User: What chemical problem does this site pose for a minibinder? The target is an LptE family protein from Verrucomicrobiales.

Target sequence: MSSCIGYKLGNNKPTNLQRINSVSVPIFKNETLEPRLQTLVTNATVKALQQAGTYRISKPELSDATLFATIKNISRKQLRSTRENVLKTKEIEIIIDVIFSVEENRTGKILDKGTIKGNSTSYLDSNFQLTKRQAIQLAANDLAKKISARISEGF

Starting binder sequence: DDEEEEERYYRKRIREAEEYVEDFEEEVEQAENGELSDEDRALLRELLEEYKEFFREKAARLERQFGKNSSVARRVLRLFRRVVALLRRLQ

Predicted complex (target, then binder):
């Protein structure tokens, strides 16, 4: 008998989600003043869940559960600043906060809920907005991995 | 009471957005000084257009939620206007 059940898809599921085989992921709500976060974080989360393979991602009417999420905050934390040849280079951390819930579609029961933070560390220089856009995408990817790990593997 | 706490939450977000607009102002100055490539100017314009539309919509939403005279709605509307002015400078 396989104590290697971890190789089987879905065997590491949280107990409350064991009966869930399909999940819908409607676009997340964005309570921040940063445009496009809802698209970035939702798309990253769908991709991370698809890569994990634990759940089939489908429309709400065809799924066992729905992952709801609200992006509560995006913040920029200056970690360190450097001075180099009169250029200002800042080491920053981008942090995105999400509150999520997984709701069983048939019953309305909340199967899981919590707060997850995703982050990235970047250097900002003379092209702040280009670099910031990349840093936000990386933070969204990190957040998505953590959401996926939480509901696929119980982390 | 709940409305006042929610309004304070938006004030924190608005201060962060004001910092973002200050970053844009610095980049527009660089463009005016000829310090950005054509590609970077185009990207800057594209980003400013995204913020412009987002602030316009958010200001309208805050007006519905807190009233036209609310501090938070007026401050977001001012962010919208600052972005419009920056786009004009990039022309």
């Amino acid at each position: 008998m396989s104590s290697c059940i971890g190789y089987k898809l879905g065997n590491n599921k949280p107990t409350n989600l064991q009966r869930i085989n399909s999940v819908s992921v409607p676009i997340f709500k964005n309570e921040t003043l940063e445009p496009r976060l809802q698209t970035l974080v939702t798309n990253a989360t769908v991709k991370a869940l698809q890569q994990a393979g634990t759940y089939r991602i489908s429309k709400p009417e065809l799924s066992d559960a729905t992952l709801f999420a609200t992006i509560k905050n995006i913040s920029r934390k200056q970690l360190r600043s450097t001075r180099e040849n009169v250029l200002k280079t800042k080491e920053i951390e981008i942090i995105i906060d999400v509150i999520f819930s997984v709701e069983e579609n048939r019953t309305g029961k909340i199967l899981d809920k919590g707060t997850i933070k995703g982050n990235s560390t970047s250097y900002l220089d003379s092209n702040f907005q280009l670099t910031k856009r990349q840093a936000i995408q990386l933070a969204a990817n990190d957040l998505a991995k953590k959401i996926s790990a939480r509901i696929s593997e119980g982390f | 009471d709940d409305e006042e706490e929610e309004e304070r939450y938006y004030r924190k977000r608005i201060r962060e957005a004001e910092e973002y607009v200050e970053d844009f102002e610095e980049e527009v100055e660089q463009a005016e000084n000829g310090e950005l490539s054509d590609e970077d100017r185009a990207l800057l314009r594209e980003l400013l257009e995204e913020y412009k539309e987002f602030f316009r919509e958010k200001a309208a939403r805050l007006e519905r939620q807190f009233g036209k005279n609310s501090s938070v709605a007026r401050r977001v509307l001012r962010l919208f206007r600052r972005v419009v002015a920056l786009l004009r400078r990039l022309q």

Reply: The binder must cover exposed hydrophobic groups while accommodating the charges around them. The target offers a loop carrying L33 and P35 among E31, E34 and R36, a strand from K72 to R76, and a helix bearing F128, Q129, K132 and R133. The binder meets these mainly with its first two helices. Every structure and binding change here is a computational prediction, not an observation.

User: What verdict would you give Y to H at position 20 with D to N at position 40?

Reply: Neutral; predicted binding is flat. On the binder's first helix, H20 rests against target R76 and K132, as the tyrosine does. On the second, N40 turns a glancing contact with target N127 into a hydrogen bond. The starting design remains the current lead.

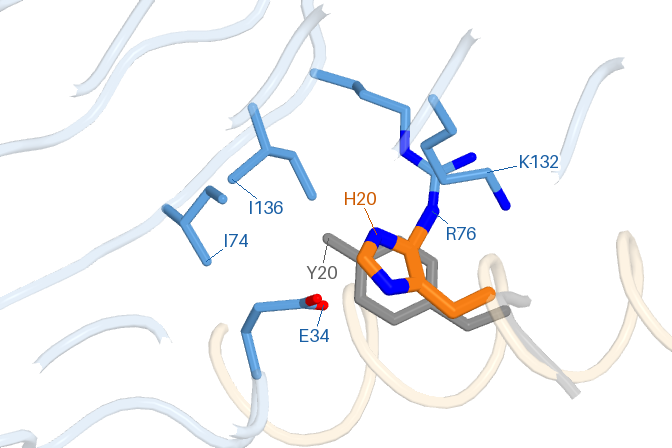
Y to H at position 20 near R76 and K132, with the old side chain gray, the new one orange and target residues blue. Dashes in these pictures mark polar contacts in a single prediction; some don't hold up in repeat predictions, and the text doesn't count them.

User: Should L to K at position 47 with F to L at position 55 go into the affinity-maturation round?

Reply: No; the pair is predicted to undermine binding severely. In the second helix, L47 lies against target Q129 and R133, while F55 grazes target L33. The mutant cannot be placed reliably. Lysine beside R133 may be repelled, but neither edit is isolated.

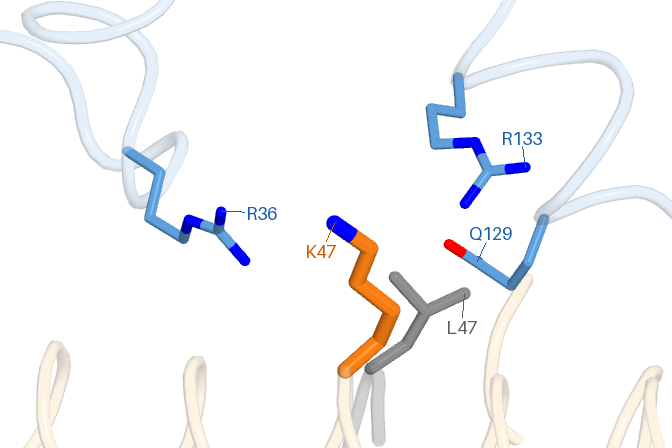
L to K at position 47, with target R36, Q129 and R133.

User: Classify I to T at position 14 with K to R at position 58: enhancing, neutral or detrimental?

Reply: Neutral, by prediction, so neither is kept. The smaller T14 gives up most of isoleucine's contact with target L33. R58 stays against L33 and adds hydrogen bonds to the target backbone at N30 and T32. Loss and gain may cancel.

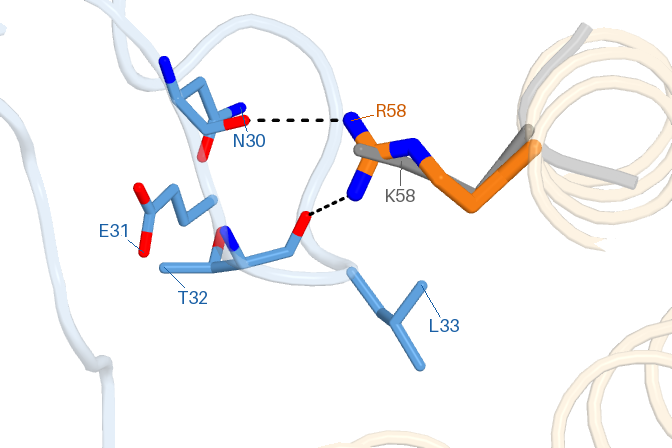
K to R at position 58, with target N30 through L33.

User: What is your verdict on E to R at position 50?

Reply: Unfavourable; predicted binding goes down, and the edit is dropped. E50, in the second helix, lightly contacts target P35, R36 and R133. The mutant's placement is uncertain, but a positive charge near those arginines plausibly brings repulsion.

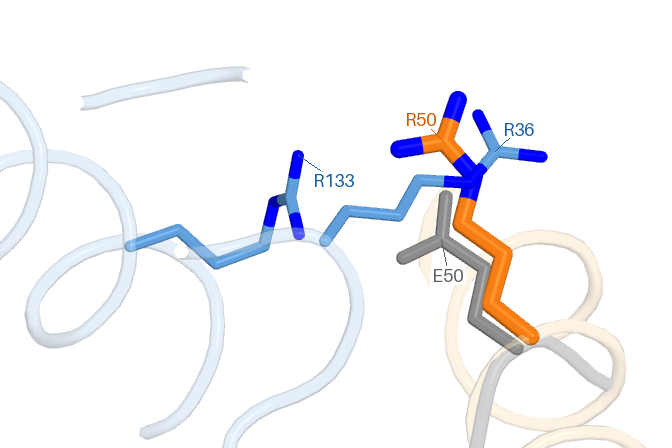
E to R at position 50, with target R36 and R133.

User: Should E to M at position 50 with Y to H at position 51 go forward?

Reply: No; they seem to weaken modelled binding. Methionine removes the acid near the target's arginines. Histidine shortens Y51, which hydrogen-bonds to target E34 and K132 and covers E34 and P35. With no dependable structure for this mutant, either could be responsible.

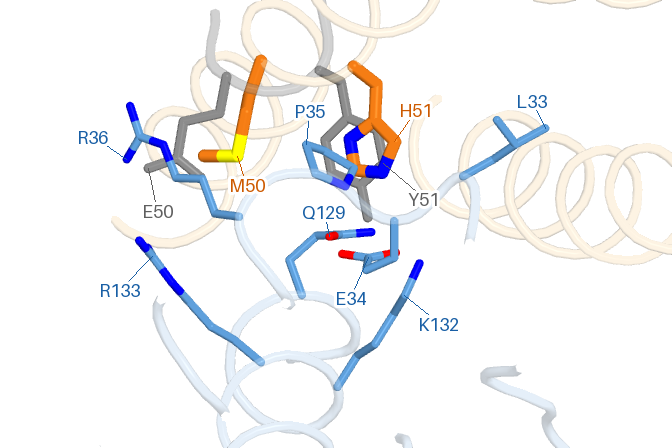
E to M at position 50 and Y to H at position 51, with target E34, P35, R36, K132 and R133.

User: How would you classify Y to N at position 9?

Reply: Strongly enhancing in the prediction, and this mutant becomes the current lead. Y9, early in the first helix, hydrogen-bonds to the backbone of target K72, whereas N9 has no lasting contact. However, binder R13 trades its bond to target N73 for a salt bridge, backbone hydrogen bond and close contact with target E31. Removing the ring may let the helix settle better.

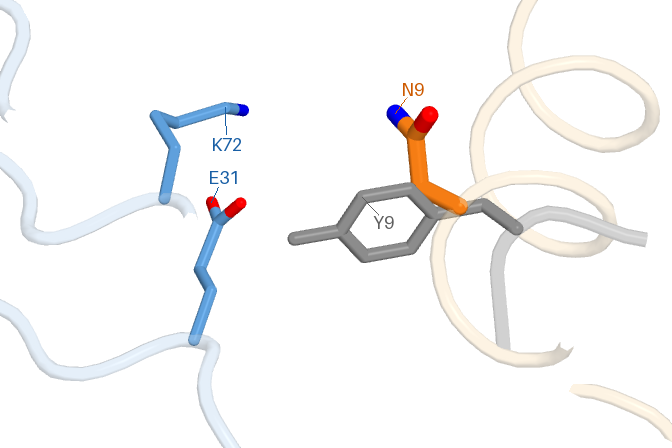
Y to N at position 9, with target E31 and K72.

User: What verdict does Y to Q at position 20 get?

Reply: Favourable; predicted binding goes up, making this the current lead. Tyrosine leans on target K132, while glutamine hydrogen-bonds to both Q129 and K132. Binder D40 also gains a bond to target N127. A slimmer, nonaromatic side chain may fit this polar spot better.

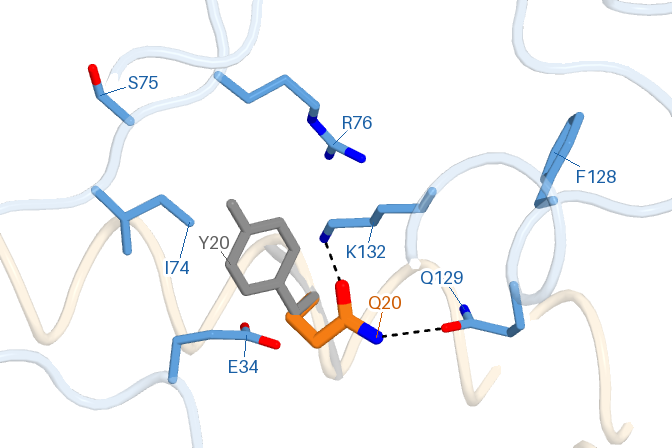
Y to Q at position 20, with target R76, Q129 and K132.

User: Should E to N at position 16 with L to Y at position 43 join the maturation round?

Reply: Optional; predicted binding seems unaffected, and the current lead stands. In the first helix, N16 stays against target S75, exchanging a hydrogen bond to R76's backbone for bonds to N73 and I74's backbone. In the second, Y43 extends leucine's contact with target L130 to Q129 and R133. The broader contact brings no evident benefit.

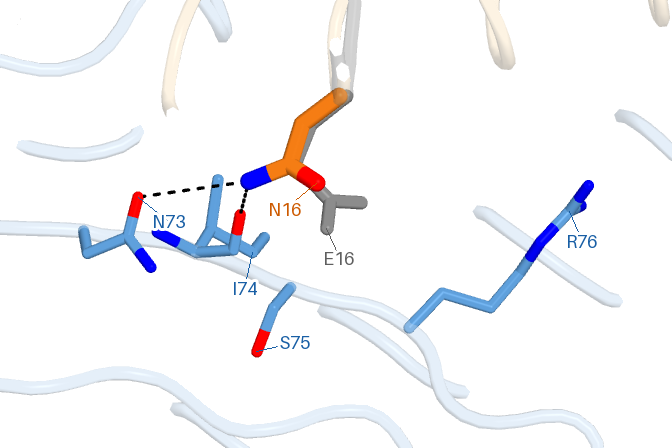
E to N at position 16, with target N73 through R76.

User: Classify Q to V at position 20 with F to Q at position 55.

Reply: Neutral in the model, so neither is adopted. V20 loses glutamine's hydrogen bonds and only brushes target E34 and K132. Q55 gains a bond to the backbone of target L33, and binder D23 pairs with target K132. Either these compensate, or shedding the ring at position 20 matters more than bonding there.

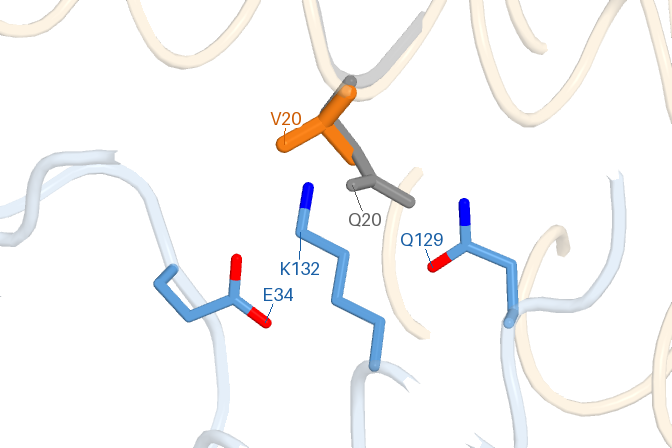
Q to V at position 20, with target E34, Q129 and K132.

User: What is the verdict on D to N at position 40 alone?

Reply: Neutral; computed binding is level, and D40 stays. Acid and amide both hydrogen-bond to target N127, so the charge appears dispensable.

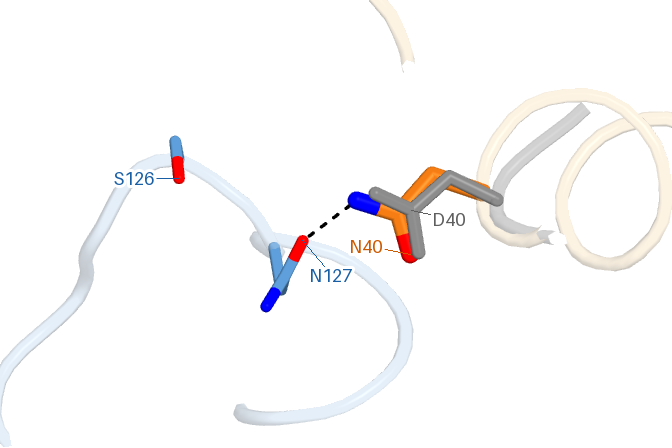
D to N at position 40, with target S126 and N127.

User: Should E to R at position 19 with F to I at position 55 advance?

Reply: No; they are predicted to reduce binding. In the first helix, R19 replaces a salt bridge to target R76 with a backbone hydrogen bond, bringing like charges together. I55 skims target L33 as phenylalanine does. Binder Y51 and V76 also lose their contacts with target E34 and L33, respectively. Repulsion is plausible, but the edits cannot be separated.

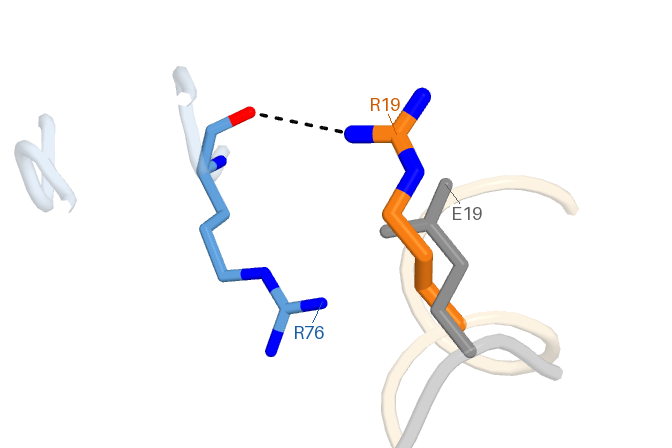
E to R at position 19, with target R76.

User: How do you classify E to K at position 16?

Reply: Strongly detrimental to predicted affinity, so E16 stays. Lysine still touches target S75 and bonds to N73, but loses the bond to R76's backbone. The mutant carrying N16 loses that too without suffering, so the likelier cause is positive charge facing a strand that carries K72 and R76.

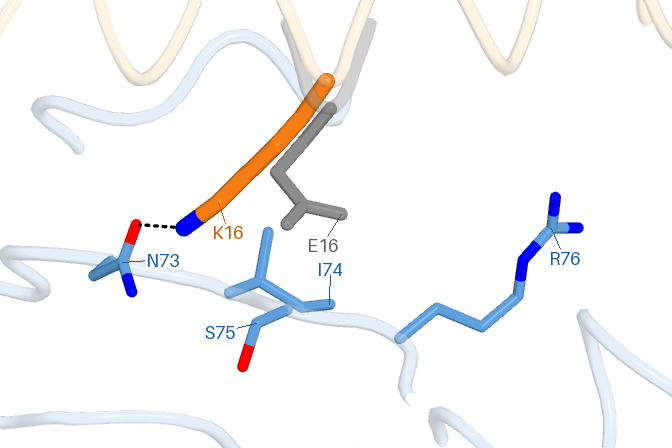
E to K at position 16, with target N73 through R76.

User: Your verdict on K to L at position 12?

Reply: Neutral; predicted binding holds steady, as does the current lead. K12 in the first helix only grazes target N73, and leucine finds no persistent partner, suggesting a peripheral position.

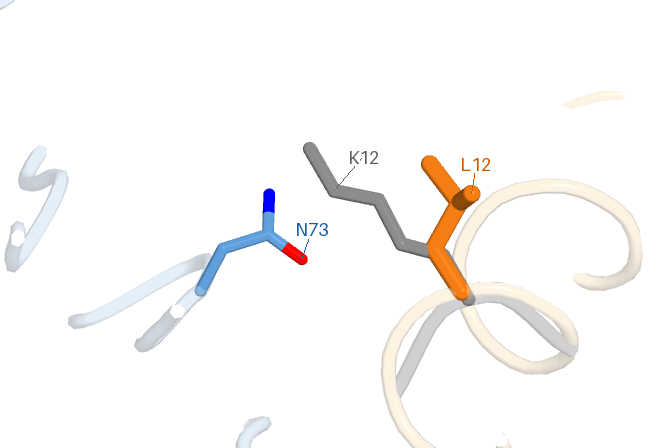
K to L at position 12, with target N73.

User: Should Q to N at position 20 go into the round?

Reply: Optional; modelled binding seems unchanged, and Q20 stays. The shorter amide keeps the hydrogen bond to target K132 but loses the one to Q129, which therefore looks expendable.

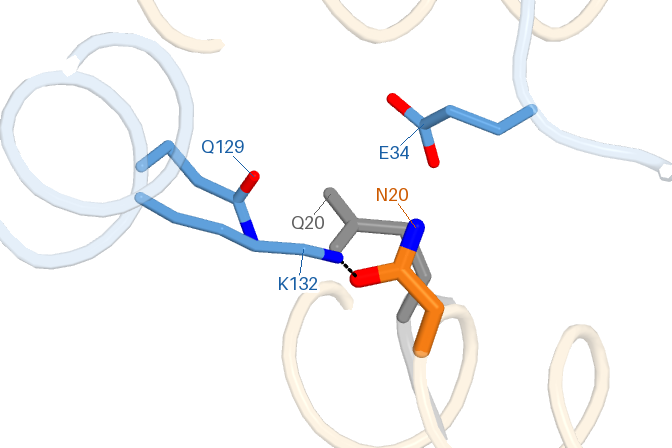
Q to N at position 20, with target E34, Q129 and K132.

User: Classify Y to W at position 10 with F to H at position 54.

Reply: Enhancing, by prediction; both enter the current lead. Y10 in the first helix hardly reaches target E31, while the larger W10 lies against E31 and L33. H54 in the second keeps phenylalanine's contacts with target L33, E34 and P35 and adds a hydrogen bond to T32's backbone. Binder F55 also closes onto L33. The loop seems better enclosed, though neither edit can take sole credit.

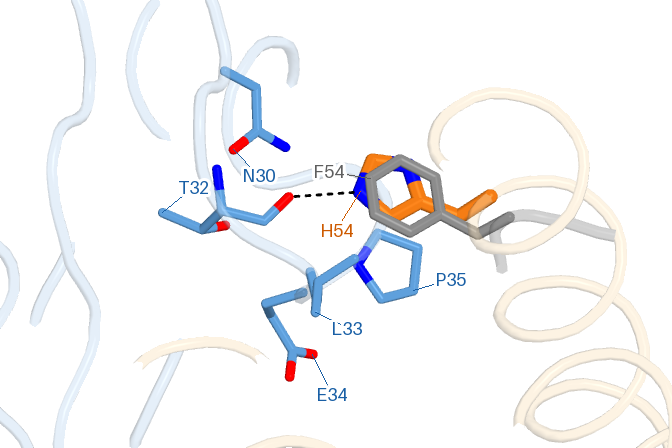
F to H at position 54, with target T32 through P35.

User: What verdict would you give R to N at position 13 with E to M at position 19?

Reply: Favourable; predicted binding rises, and this becomes the current lead. N13 keeps arginine's hydrogen bonds to the target backbone at E31 and K72, bonds to N73 and touches T32. It gives up the E31 salt bridge and L33 contact, but removes a positive charge beside K72. Binder N9 now engages K72, and W10 reaches T32. Position 19 only brushes target R76 before and after, so N13 is the likelier contributor, though it is not isolated.

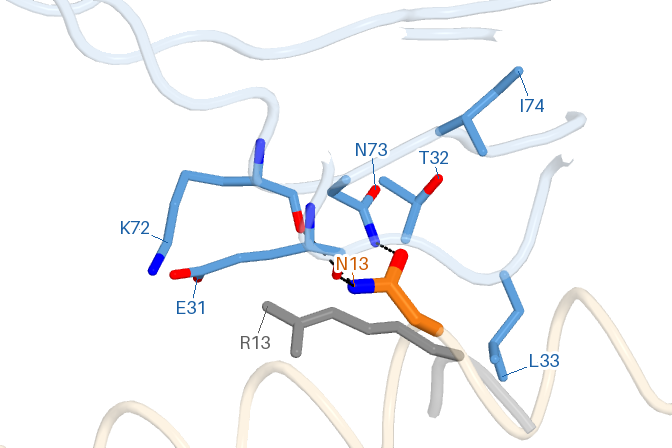
R to N at position 13, with target E31, T32, K72 and N73.

User: Should D to S at position 23 go forward?

Reply: Optional; predicted binding seems unaffected, and D23 stays. Serine at this first-helix position keeps the contact with target F128 but loses the salt bridge to R76, which apparently contributes little.

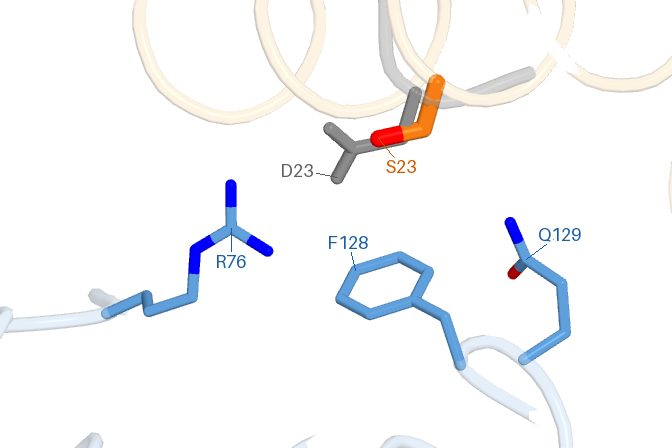
D to S at position 23, with target R76, F128 and Q129.

User: How would you classify Q to N at position 30?

Reply: Neutral in the prediction, so Q30 stays. Neither amide, late in the first helix, holds a contact with the target.

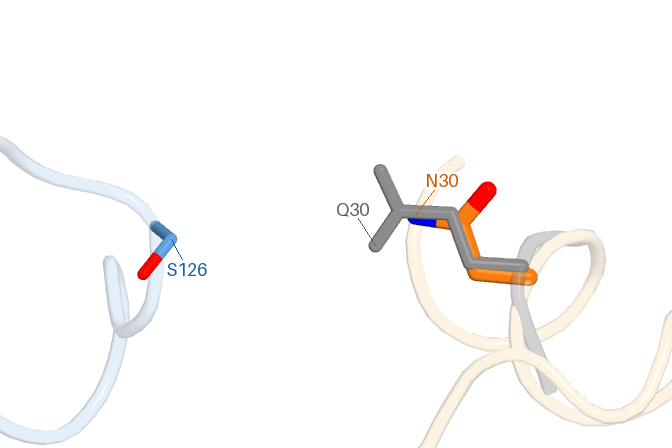
Q to N at position 30, with target S126.

User: Which design comes out best overall?

Reply: The current lead, carrying N9, W10, N13, M19, Q20 and H54. It is predicted to bind far better than the start, with a confidently modelled interface.

Final binder sequence: DDEEEEERNWRKNIREAEMQVEDFEEEVEQAENGELSDEDRALLRELLEEYKEHFREKAARLERQFGKNSSVARRVLRLFRRVVALLRRLQ

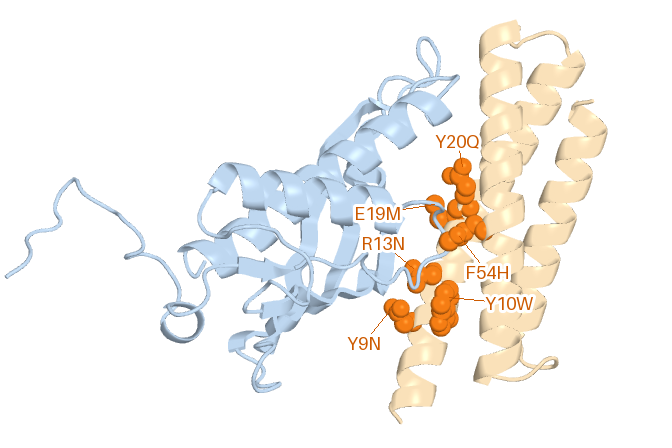
The final complex, with the target pale blue, the binder pale orange and side chains changed from the start as orange spheres.

User: What does this target want from a binder?

Reply: The predictions favor enclosing target L33 and P35 with rings and hydrophobic side chains: binder W10, I14, A17, Y51, H54 and F55. Binder F24, L43 and L47 cover the target helix around Q129, L130 and R133. They also favor compact amides at binder positions 9 and 13, where N13 links the target's loop and strand, and a nonaromatic residue such as glutamine at 20.

Binder positions 16 and 50 suit acids, with E50 finally pairing with target R36, although asparagine appears tolerated at 16. Avoid positive charge at both and, less certainly, at 19 and 47, and avoid tyrosine at 9. Positions 12, 23, 30 and 40 tolerate the substitutions tried, and an extra hydrogen bond alone does not guarantee better predicted binding.